User: What is the target, and where does the binder sit on it?

Reply: The target is a bacterial 1-hydroxy-2-glutathionyl-2-methyl-3-butene dehydrogenase, possibly just one domain of it. The site consists mostly of loops, with a few helical residues, and mixes hydrophobic side chains with polar groups. An 88-residue minibinder meets it with three helices and a loop.

User: Here is the target sequence: MSTVLVVGADKGIAHSISRQLHDRGEDVIAACLFDGADLAAAGITVEPGVDVTSQESVEALAARLSEKGVKLDAVFHVAGVMWLDEVGSLDYDLIRRQIEINTLGPLRTIEAVRPLLNEGAKVGIVTSRVGSLGDNTSGGMYSYRISKAAANMVGLNFHHDLSKDGVSVLLLHPGMVATDLTKDFPGEHSYITPEQAAAGLIKNIDNLTPETSGRFQHSDGTFLQW

Here is the starting binder: MRRRRRFSLDDLDAAYVDAEDLAFIAEMNEYLHGHGVVSRELRRTIVRLAQEAQASARDPRRRRALLLRALSIIRAALERLERRRRRR

In silico complex, binder last:
């Protein structure tokens, strides 16, 4: 049995990661922005009020875990947002906010919990294929692409700096994920469910080794360019 | 000099709730544009609808209605792409 921290577990893919890991017998700690009541009702340990934009909040999380004697075998950092934009009408406050959440969020959180990581621990940071410089053929989405490209660099630096402590890191793309609003759209092989994305991300982390650390991987197992 | 926008916990919650829907809209918009079933003008219309939805954090009904309008356009474009593929 391993101990796994899931950040941004309130909803979506991270919520599914938390439930799937719990169902297979892992010791899951779900860090939620709000109360995580449905996860708690399922028997999952919840750390509520975790705001990745707040240094104080993520340090308080790390302190609470340390006081409980918690050590971590894996971290899934999934908290992220998207605000769309277009050149000619960019909102630089929104750009800063998206960087704050998507780039600095994982930076703060992983930095704060790093002393809790066991040797051999595995860290997954969810970014996005649209943050790939090499795959960007269409432009647009300035704020989101910038924030996720920078998040890839955050993970790559952690790969280099934490390898001395036996920690491996993956940058993860969840795939094109359908929701309740889109699950009945045609061409269903063009997108996946949140449960399928979560299963793929879990499998990628399960298969992560020091030799495969520092890569960008799709939930389907294929490796992506930067 | 413009005052810096402040973001509340309600704004962050709304952003998390819609994140997967917005990612689907954004990525499918680009995908369908690349396949020639969404024009440059329609691509911009989808972005504008999503931006208006995101500006409506305190009005869940308006936010959902705007998202559904963007998704309706995407659904129609995806149906056009599937028709092209069946002709082969």
């Amino acid at each position: 049995m391993s101990t796994v921290l899931v950040v941004g577990a309130d909803k979506g893919i991270a919520h599914s990661i938390s439930r799937q890991l719990h169902d297979r017998g892992e010791d899951v700690i779900a860090a939620c922005l709000f109360d995580g009541a449905d996860l708690a009702a399922a028997g999952i340990t919840v750390e509520p009020g975790v705001d990745v934009t707040s240094q104080e909040s993520v340090e308080a999380l790390a302190a609470r875990l340390s006081e409980k004697g918690v050590k971590l075998d894996a971290v899934f950092h999934v908290a992220g947002v998207m605000w769309l934009d277009e050149v000619g009408s960019l909102d630089y406050d929104l750009i800063r906010r998206q960087i704050e959440i998507n780039t600095l969020g994982p930076l703060r959180t992983i930095e704060a919990v790093r002393p809790l990581l066991n040797e051999g621990a595995k860290v997954g940071i969810v970014t996005s294929r649209v943050g790939s410089l090499g795959d960007n053929t269409s432009g647009g989405m300035y704020s989101y692409r910038i924030s996720k490209a920078a998040a890839n660099m955050v993970g790559l630096n952690f790969h280099h700096d934490l390898s001395k402590d036996g920690v491996s890191v993956l940058l993860l793309h969840p795939g094109m994920v359908a929701t309740d609003l889109t699950k009945d759209f045609p061409g269903e092989h063009s997108y996946i469910t949140p449960e399928q994305a979560a299963a793929g991300l879990i499998k990628n982390i399960d298969n992560l080794t020091p030799e495969t650390s520092g890569r960008f991987q799709h939930s389907d197992g294929t490796f992506l360019q930067w | 000099m413009r005052r810096r926008r402040r973001f509340s916990l309600d704004d962050l919650d709304a952003a998390y709730v819609d994140a997967e829907d917005l990612a689907f809209i954004a990525e499918m918009n680009e995908y369908l544009h690349g396949h020639g079933v969404v024009s440059r003008e329609l691509r911009r219309t989808i972005v504008r609808l999503a931006q208006e939805a995101q500006a409506s954090a305190r009005d869940p009904r308006r936010r959902r209605a705007l998202l559904l309008r963007a998704l309706s356009i995407i659904r129609a474009a995806l149906e056009r792409l599937e028709r092209r593929r069946r002709r082969r």

How should I read the trials?

Reply: Every structure and outcome here is computed, not measured. Each trial makes one binder mutation and compares it with the parent sequence, the best design up to that point.

User: Sort Arg75Thr into one of three predicted bins: stronger binder, weaker binder, or no change.

Reply: Weaker binder, as predicted. From the binder's third helix, Arg75 hydrogen-bonds to the backbone of target Asp184 and lies against Phe185 and Pro186. Threonine keeps only the Pro186 contact, probably because it is too short to span this loop. The parent sequence keeps Arg75.

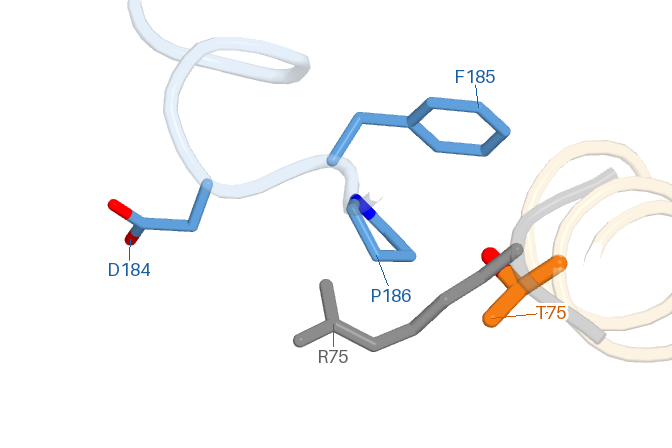
Arg75Thr beside target Asp184, Phe185 and Pro186, with the old side chain gray, the new one orange and target residues blue. Dashes in these pictures mark polar contacts in a single prediction; the text follows the consensus of the predictions, so the two can differ.

User: Does Leu12Glu improve the predicted affinity for the target?

Reply: Yes, predicted affinity improves. Leu12, in the binder's first helix, rests against target Leu33 and Ile101. Glutamate gives up Leu33 but keeps Ile101 and forms a salt bridge with target Arg97, a plausible source of the gain. Binder Tyr16 also picks up a hydrogen bond to target Asp10. Leu12Glu enters the parent sequence.

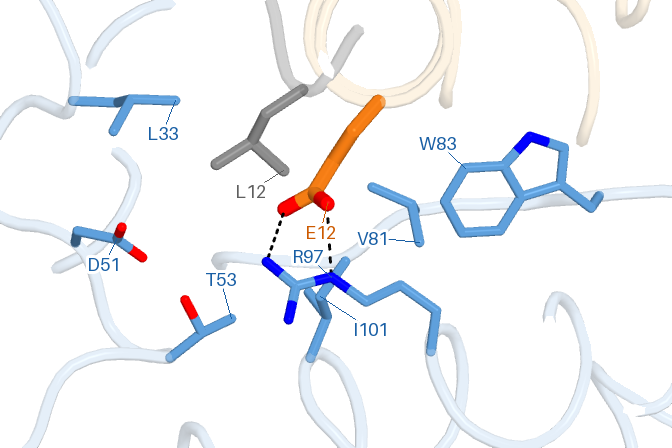
Leu12Glu with target Leu33, Asp51, Thr53, Val81, Trp83, Arg97 and Ile101.

User: Determine whether predicted binding rises after Arg43Lys.

Reply: No, it is predicted to fall. Arg43, in the binder's second helix, only grazes target Ser138 and Gly139 in this parent sequence, and lysine grazes Ser138 alone. The charge is unchanged, and such faint contacts explain little. Arg43 stays.

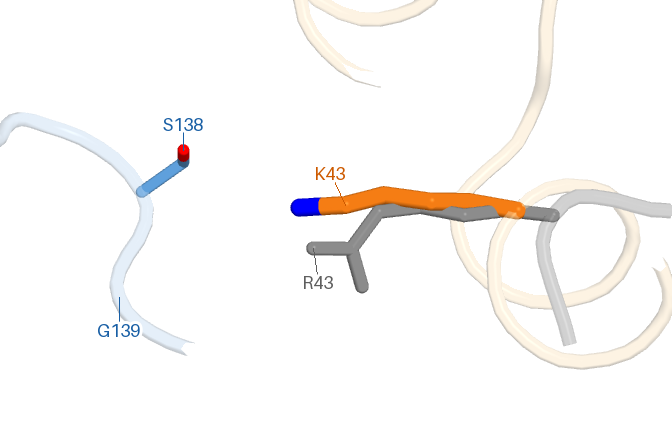
Arg43Lys near target Ser138 and Gly139.

User: Briefly: Glu20His and predicted binding?

Reply: It greatly impairs predicted binding. Glu20, in the binder's first helix, sits against target Gly12 and hydrogen-bonds to the backbone of Ile13. Histidine touches Ile13, Val177 and Thr179 but loses that bond. The whole binder shifts, and its Glu12 loses the salt bridge to target Arg97. A carboxylate is a good acceptor for a backbone NH, and the ring seems a poor substitute. Glu20 stays.

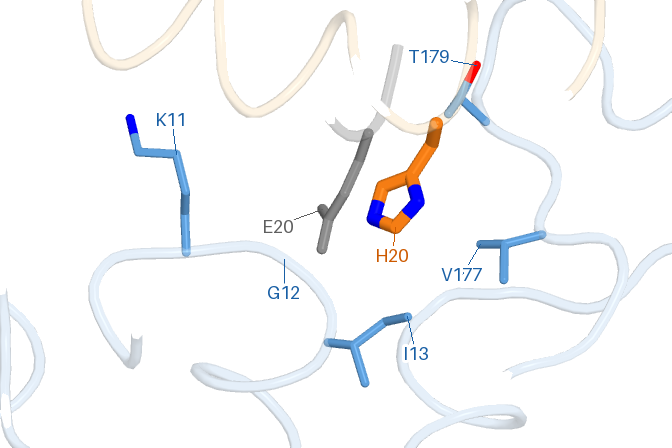
Glu20His with target Lys11, Gly12, Ile13, Val177 and Thr179.

User: Indicate whether Glu30Ala is expected to raise, lower or preserve binding.

Reply: It is expected to lower it. Glu30, farther along the binder's first helix, hydrogen-bonds to target Ser138 and leans on Met141. Alanine merely brushes both, and its methyl group cannot form a hydrogen bond, which may account for the drop. The mutation is discarded.

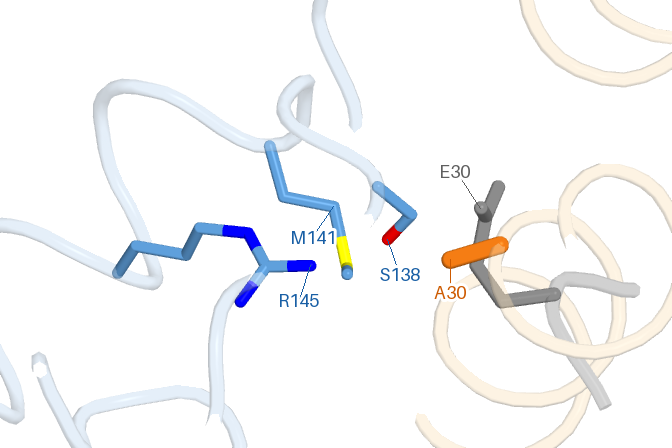
Glu30Ala beside target Ser138, Met141 and Arg145.

User: Which predicted bin does Phe7Lys belong in: stronger, weaker or unchanged?

Reply: The prediction is a weaker binder. Phe7, in the loop before the binder's first helix, makes a hydrophobic contact with target Leu94. Lysine finds no lasting partner, and binder Tyr16 loses its hydrogen bond to target Asp10. A flexible, charged side chain probably suits this spot less than an aromatic ring. Phe7 stays.

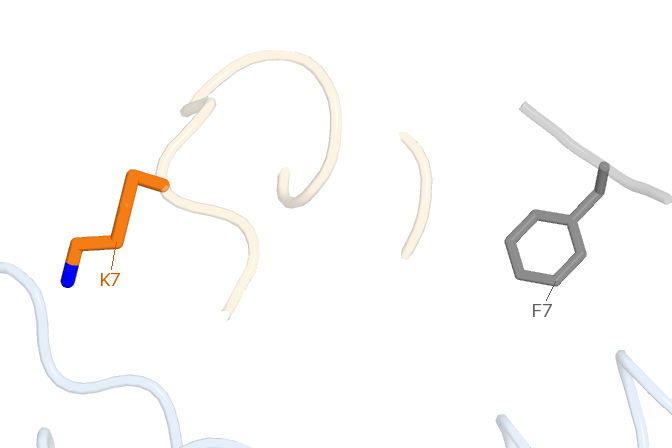
Phe7Lys, with the old binder laid onto the new pose and no target residue close enough to draw.

User: Tell me whether Ala19Asp improves the modelled affinity.

Reply: No, modelled affinity drops. Ala19, in the binder's first helix, nestles against target Val81, whereas aspartate holds no consistent contact. The salt bridge from binder Glu12 to target Arg97 also disappears. A larger, charged group is likely a poor neighbour for the valine. Ala19 stays.

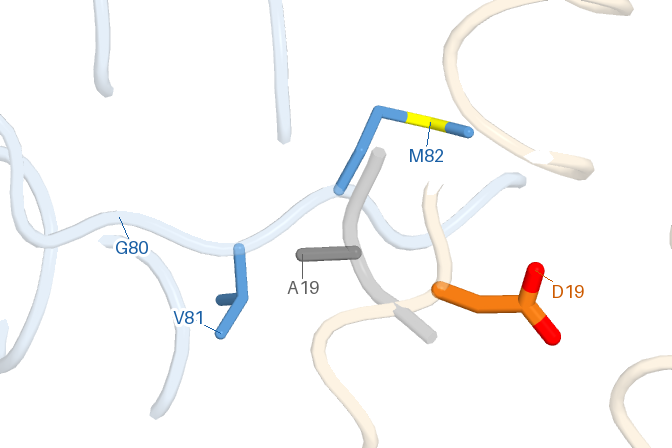
Ala19Asp beside target Gly80, Val81 and Met82.

User: Does computed binding rise after Gln51Leu?

Reply: No, computed binding falls. Gln51, in the binder's second helix, skims target Leu84, Asp85, Glu86 and Ser89. Leucine makes fuller contact with Leu84 and Glu86, but the binder's first helix loses contacts, including Ala15 with target Val81 and Tyr16's hydrogen bond to target Asp10. Those losses may outweigh the local gain. Gln51 stays.

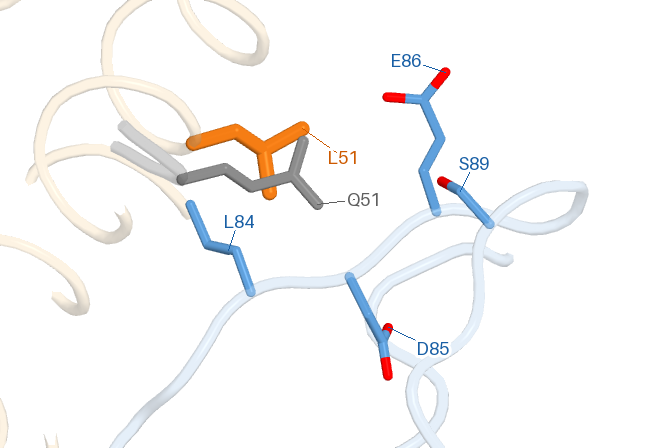
Gln51Leu with target Leu84, Asp85, Glu86 and Ser89.

User: In brief, what is the prediction for Val47Asn?

Reply: It impairs predicted binding. Val47, in the binder's second helix, lightly touches target Asp85 and Glu86, and asparagine is just as loosely placed by Leu84 and Glu86. These contacts do not explain the result, though the same first-helix contacts vanish as with Gln51Leu. Asparagine's lower helix propensity might contribute. Val47 stays.

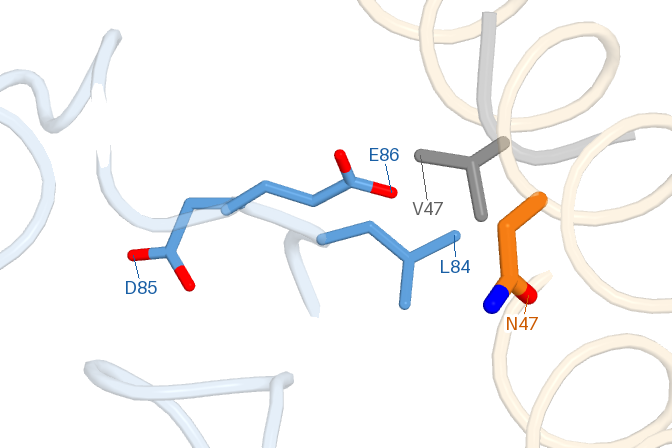
Val47Asn near target Leu84, Asp85 and Glu86.

User: Does Asp13Arg raise, lower or preserve predicted binding?

Reply: It raises predicted binding. Asp13, in the binder's first helix, hardly reaches target Phe34, while arginine settles against it. A long side chain with a flat, positive tip generally suits an aromatic ring, which may be the advantage. Binder Tyr16 also gains a hydrogen bond to the backbone of target Gly8, though it leaves Val81. Asp13Arg joins Leu12Glu in the parent sequence.

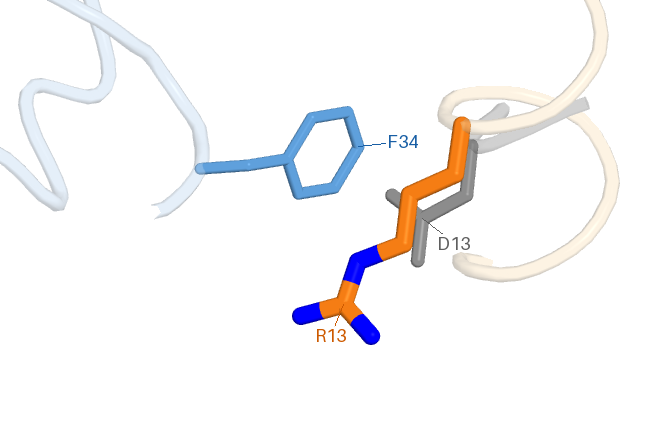
Asp13Arg beside target Phe34.

User: Sort Glu20His, now made in this new parent sequence, as a predicted stronger, weaker or unchanged binder.

Reply: A much weaker binder is predicted. Binder Glu20 contacts target Gly12 and Ile13 and hydrogen-bonds to the Ile13 backbone. Histidine touches Ile13 but loses Gly12 and the bond. Seeing the same local losses and a large drop in both backgrounds suggests that glutamate anchors the helix here. Glu20 stays.

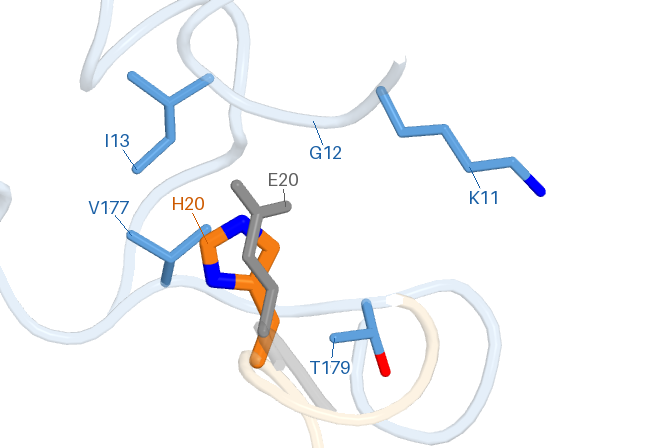
Glu20His with target Lys11, Gly12, Ile13, Val177 and Thr179.

User: Is affinity predicted to improve with Ala15Leu?

Reply: No, it is predicted to drop. Ala15, in the binder's first helix, fits against target Val81 and Trp83, and leucine retains only Trp83. Next door, binder Tyr16 loses its hydrogen bonds to target Gly8 and Asp10. The extra bulk may nudge the helix out of its close fit. Ala15 stays.

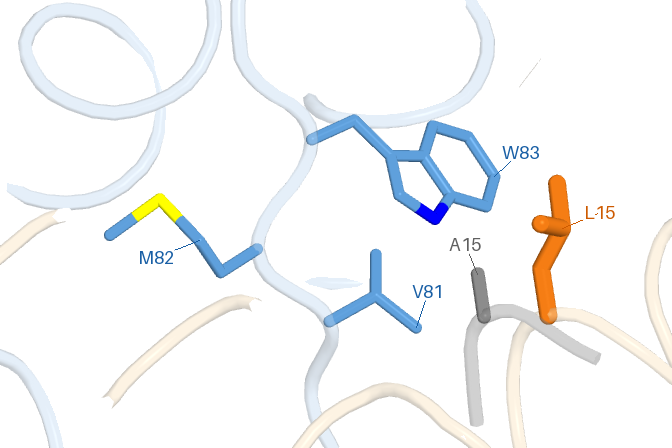
Ala15Leu beside target Val81, Met82 and Trp83.

User: Determine whether modelled binding rises after Ala19Lys.

Reply: No, modelled binding falls. Lysine keeps alanine's contact with target Val81, adds Gly80 and hydrogen-bonds to the Val78 backbone. However, binder Glu20 loses contact with target Gly12, and binder Phe24 with target Val177. Since aspartate also fares worse, the position seems to prefer a small, uncharged residue, although these trials cannot separate size from charge. Ala19 stays.

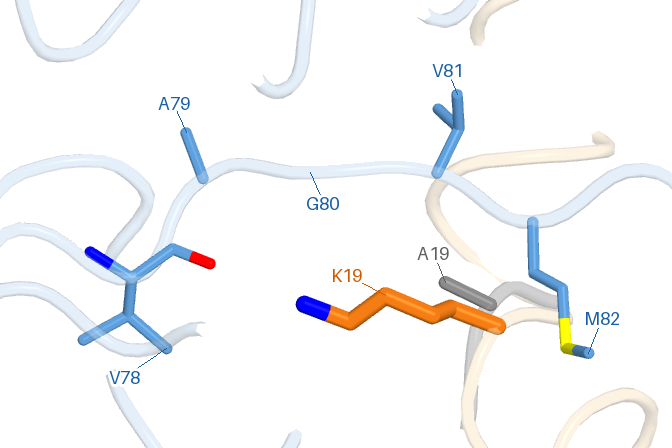
Ala19Lys with target Val78, Ala79, Gly80, Val81 and Met82.

User: Briefly: Glu30Ser and computed binding?

Reply: Essentially no effect on computed binding. Serine keeps glutamate's hydrogen bond to target Ser138 while losing the Met141 contact. Alanine, which lacks that bond, fares worse than the parent sequence, so the bond probably matters more than charge or length. With no clear gain, Glu30 stays.

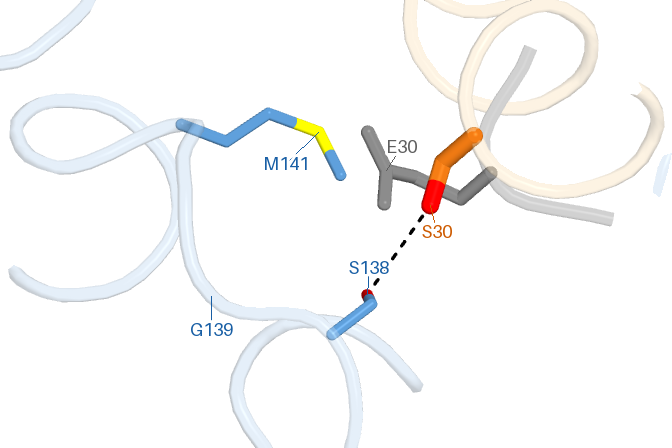
Glu30Ser near target Ser138, Gly139 and Met141.

User: Indicate whether Tyr16Arg raises, lowers or preserves predicted binding.

Reply: It lowers predicted binding. Tyr16, in the binder's first helix, hydrogen-bonds to target Asp10 and the Gly8 backbone, and also lies against Leu33, Phe34 and Ala79. Arginine loses both bonds and contacts Leu33, Val81 and Ile101, with its positive charge near target Arg97. The lost bonds and charge repulsion probably both count against it. Tyr16 stays.

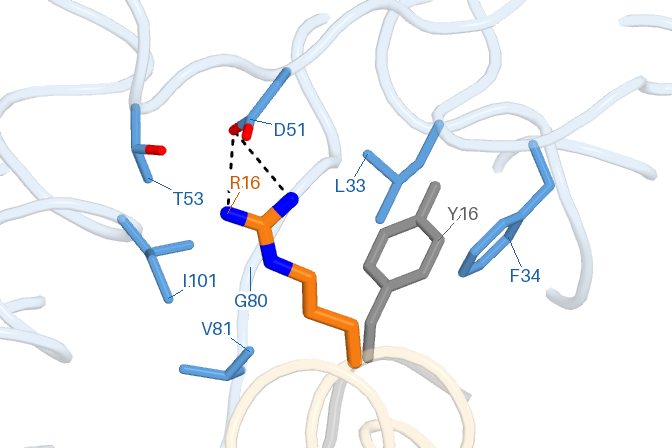
Tyr16Arg with target Leu33, Phe34, Asp51, Thr53, Gly80, Val81 and Ile101.

User: Which design comes out best overall?

Reply: The one carrying Leu12Glu and Asp13Arg. It is predicted to bind far better than the starting design, and its modelled interface is confident.

Its sequence is: MRRRRRFSLDDERAAYVDAEDLAFIAEMNEYLHGHGVVSRELRRTIVRLAQEAQASARDPRRRRALLLRALSIIRAALERLERRRRRR

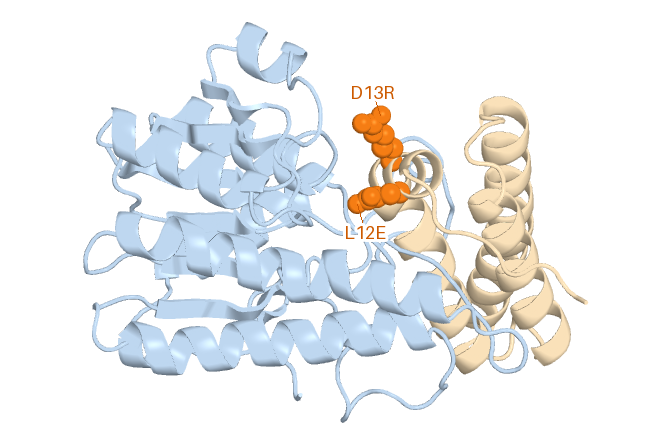
The whole final complex, with the target pale blue, the binder pale orange and the side chains changed by Leu12Glu and Asp13Arg as orange spheres.

User: What does this target want from a binder?

Reply: The predictions favor a closely fitted first helix. On the binder, that means glutamate at 12 for target Arg97, arginine at 13 against target Phe34, tyrosine at 16 for target Gly8 and Asp10, and glutamate at 20 for the target's Ile13 backbone. They also favor small alanines at binder positions 15 and 19 against target Val81, and a hydrogen-bonding glutamate or serine at 30 for target Ser138.

Beyond that helix, they favor binder Phe7, which in the final model lies against target Trp83 and Arg97, and binder Arg75 along target Asp184 to Pro186. Arg43, Val47 and Gln51 in the binder each fare better than the one replacement tried, for less clear reasons. Binder Phe24, Leu71, Ile74 and Leu78 surround target Phe185, but no trial tests them.

The predictions argue most strongly against histidine at binder position 20. They also disfavor leucine at 15, charged residues at 19, lysine at 7, arginine at 16, alanine at 30 and threonine at 75. An added local contact is not enough when, as with Gln51Leu and Ala19Lys, the binder gives up contacts elsewhere.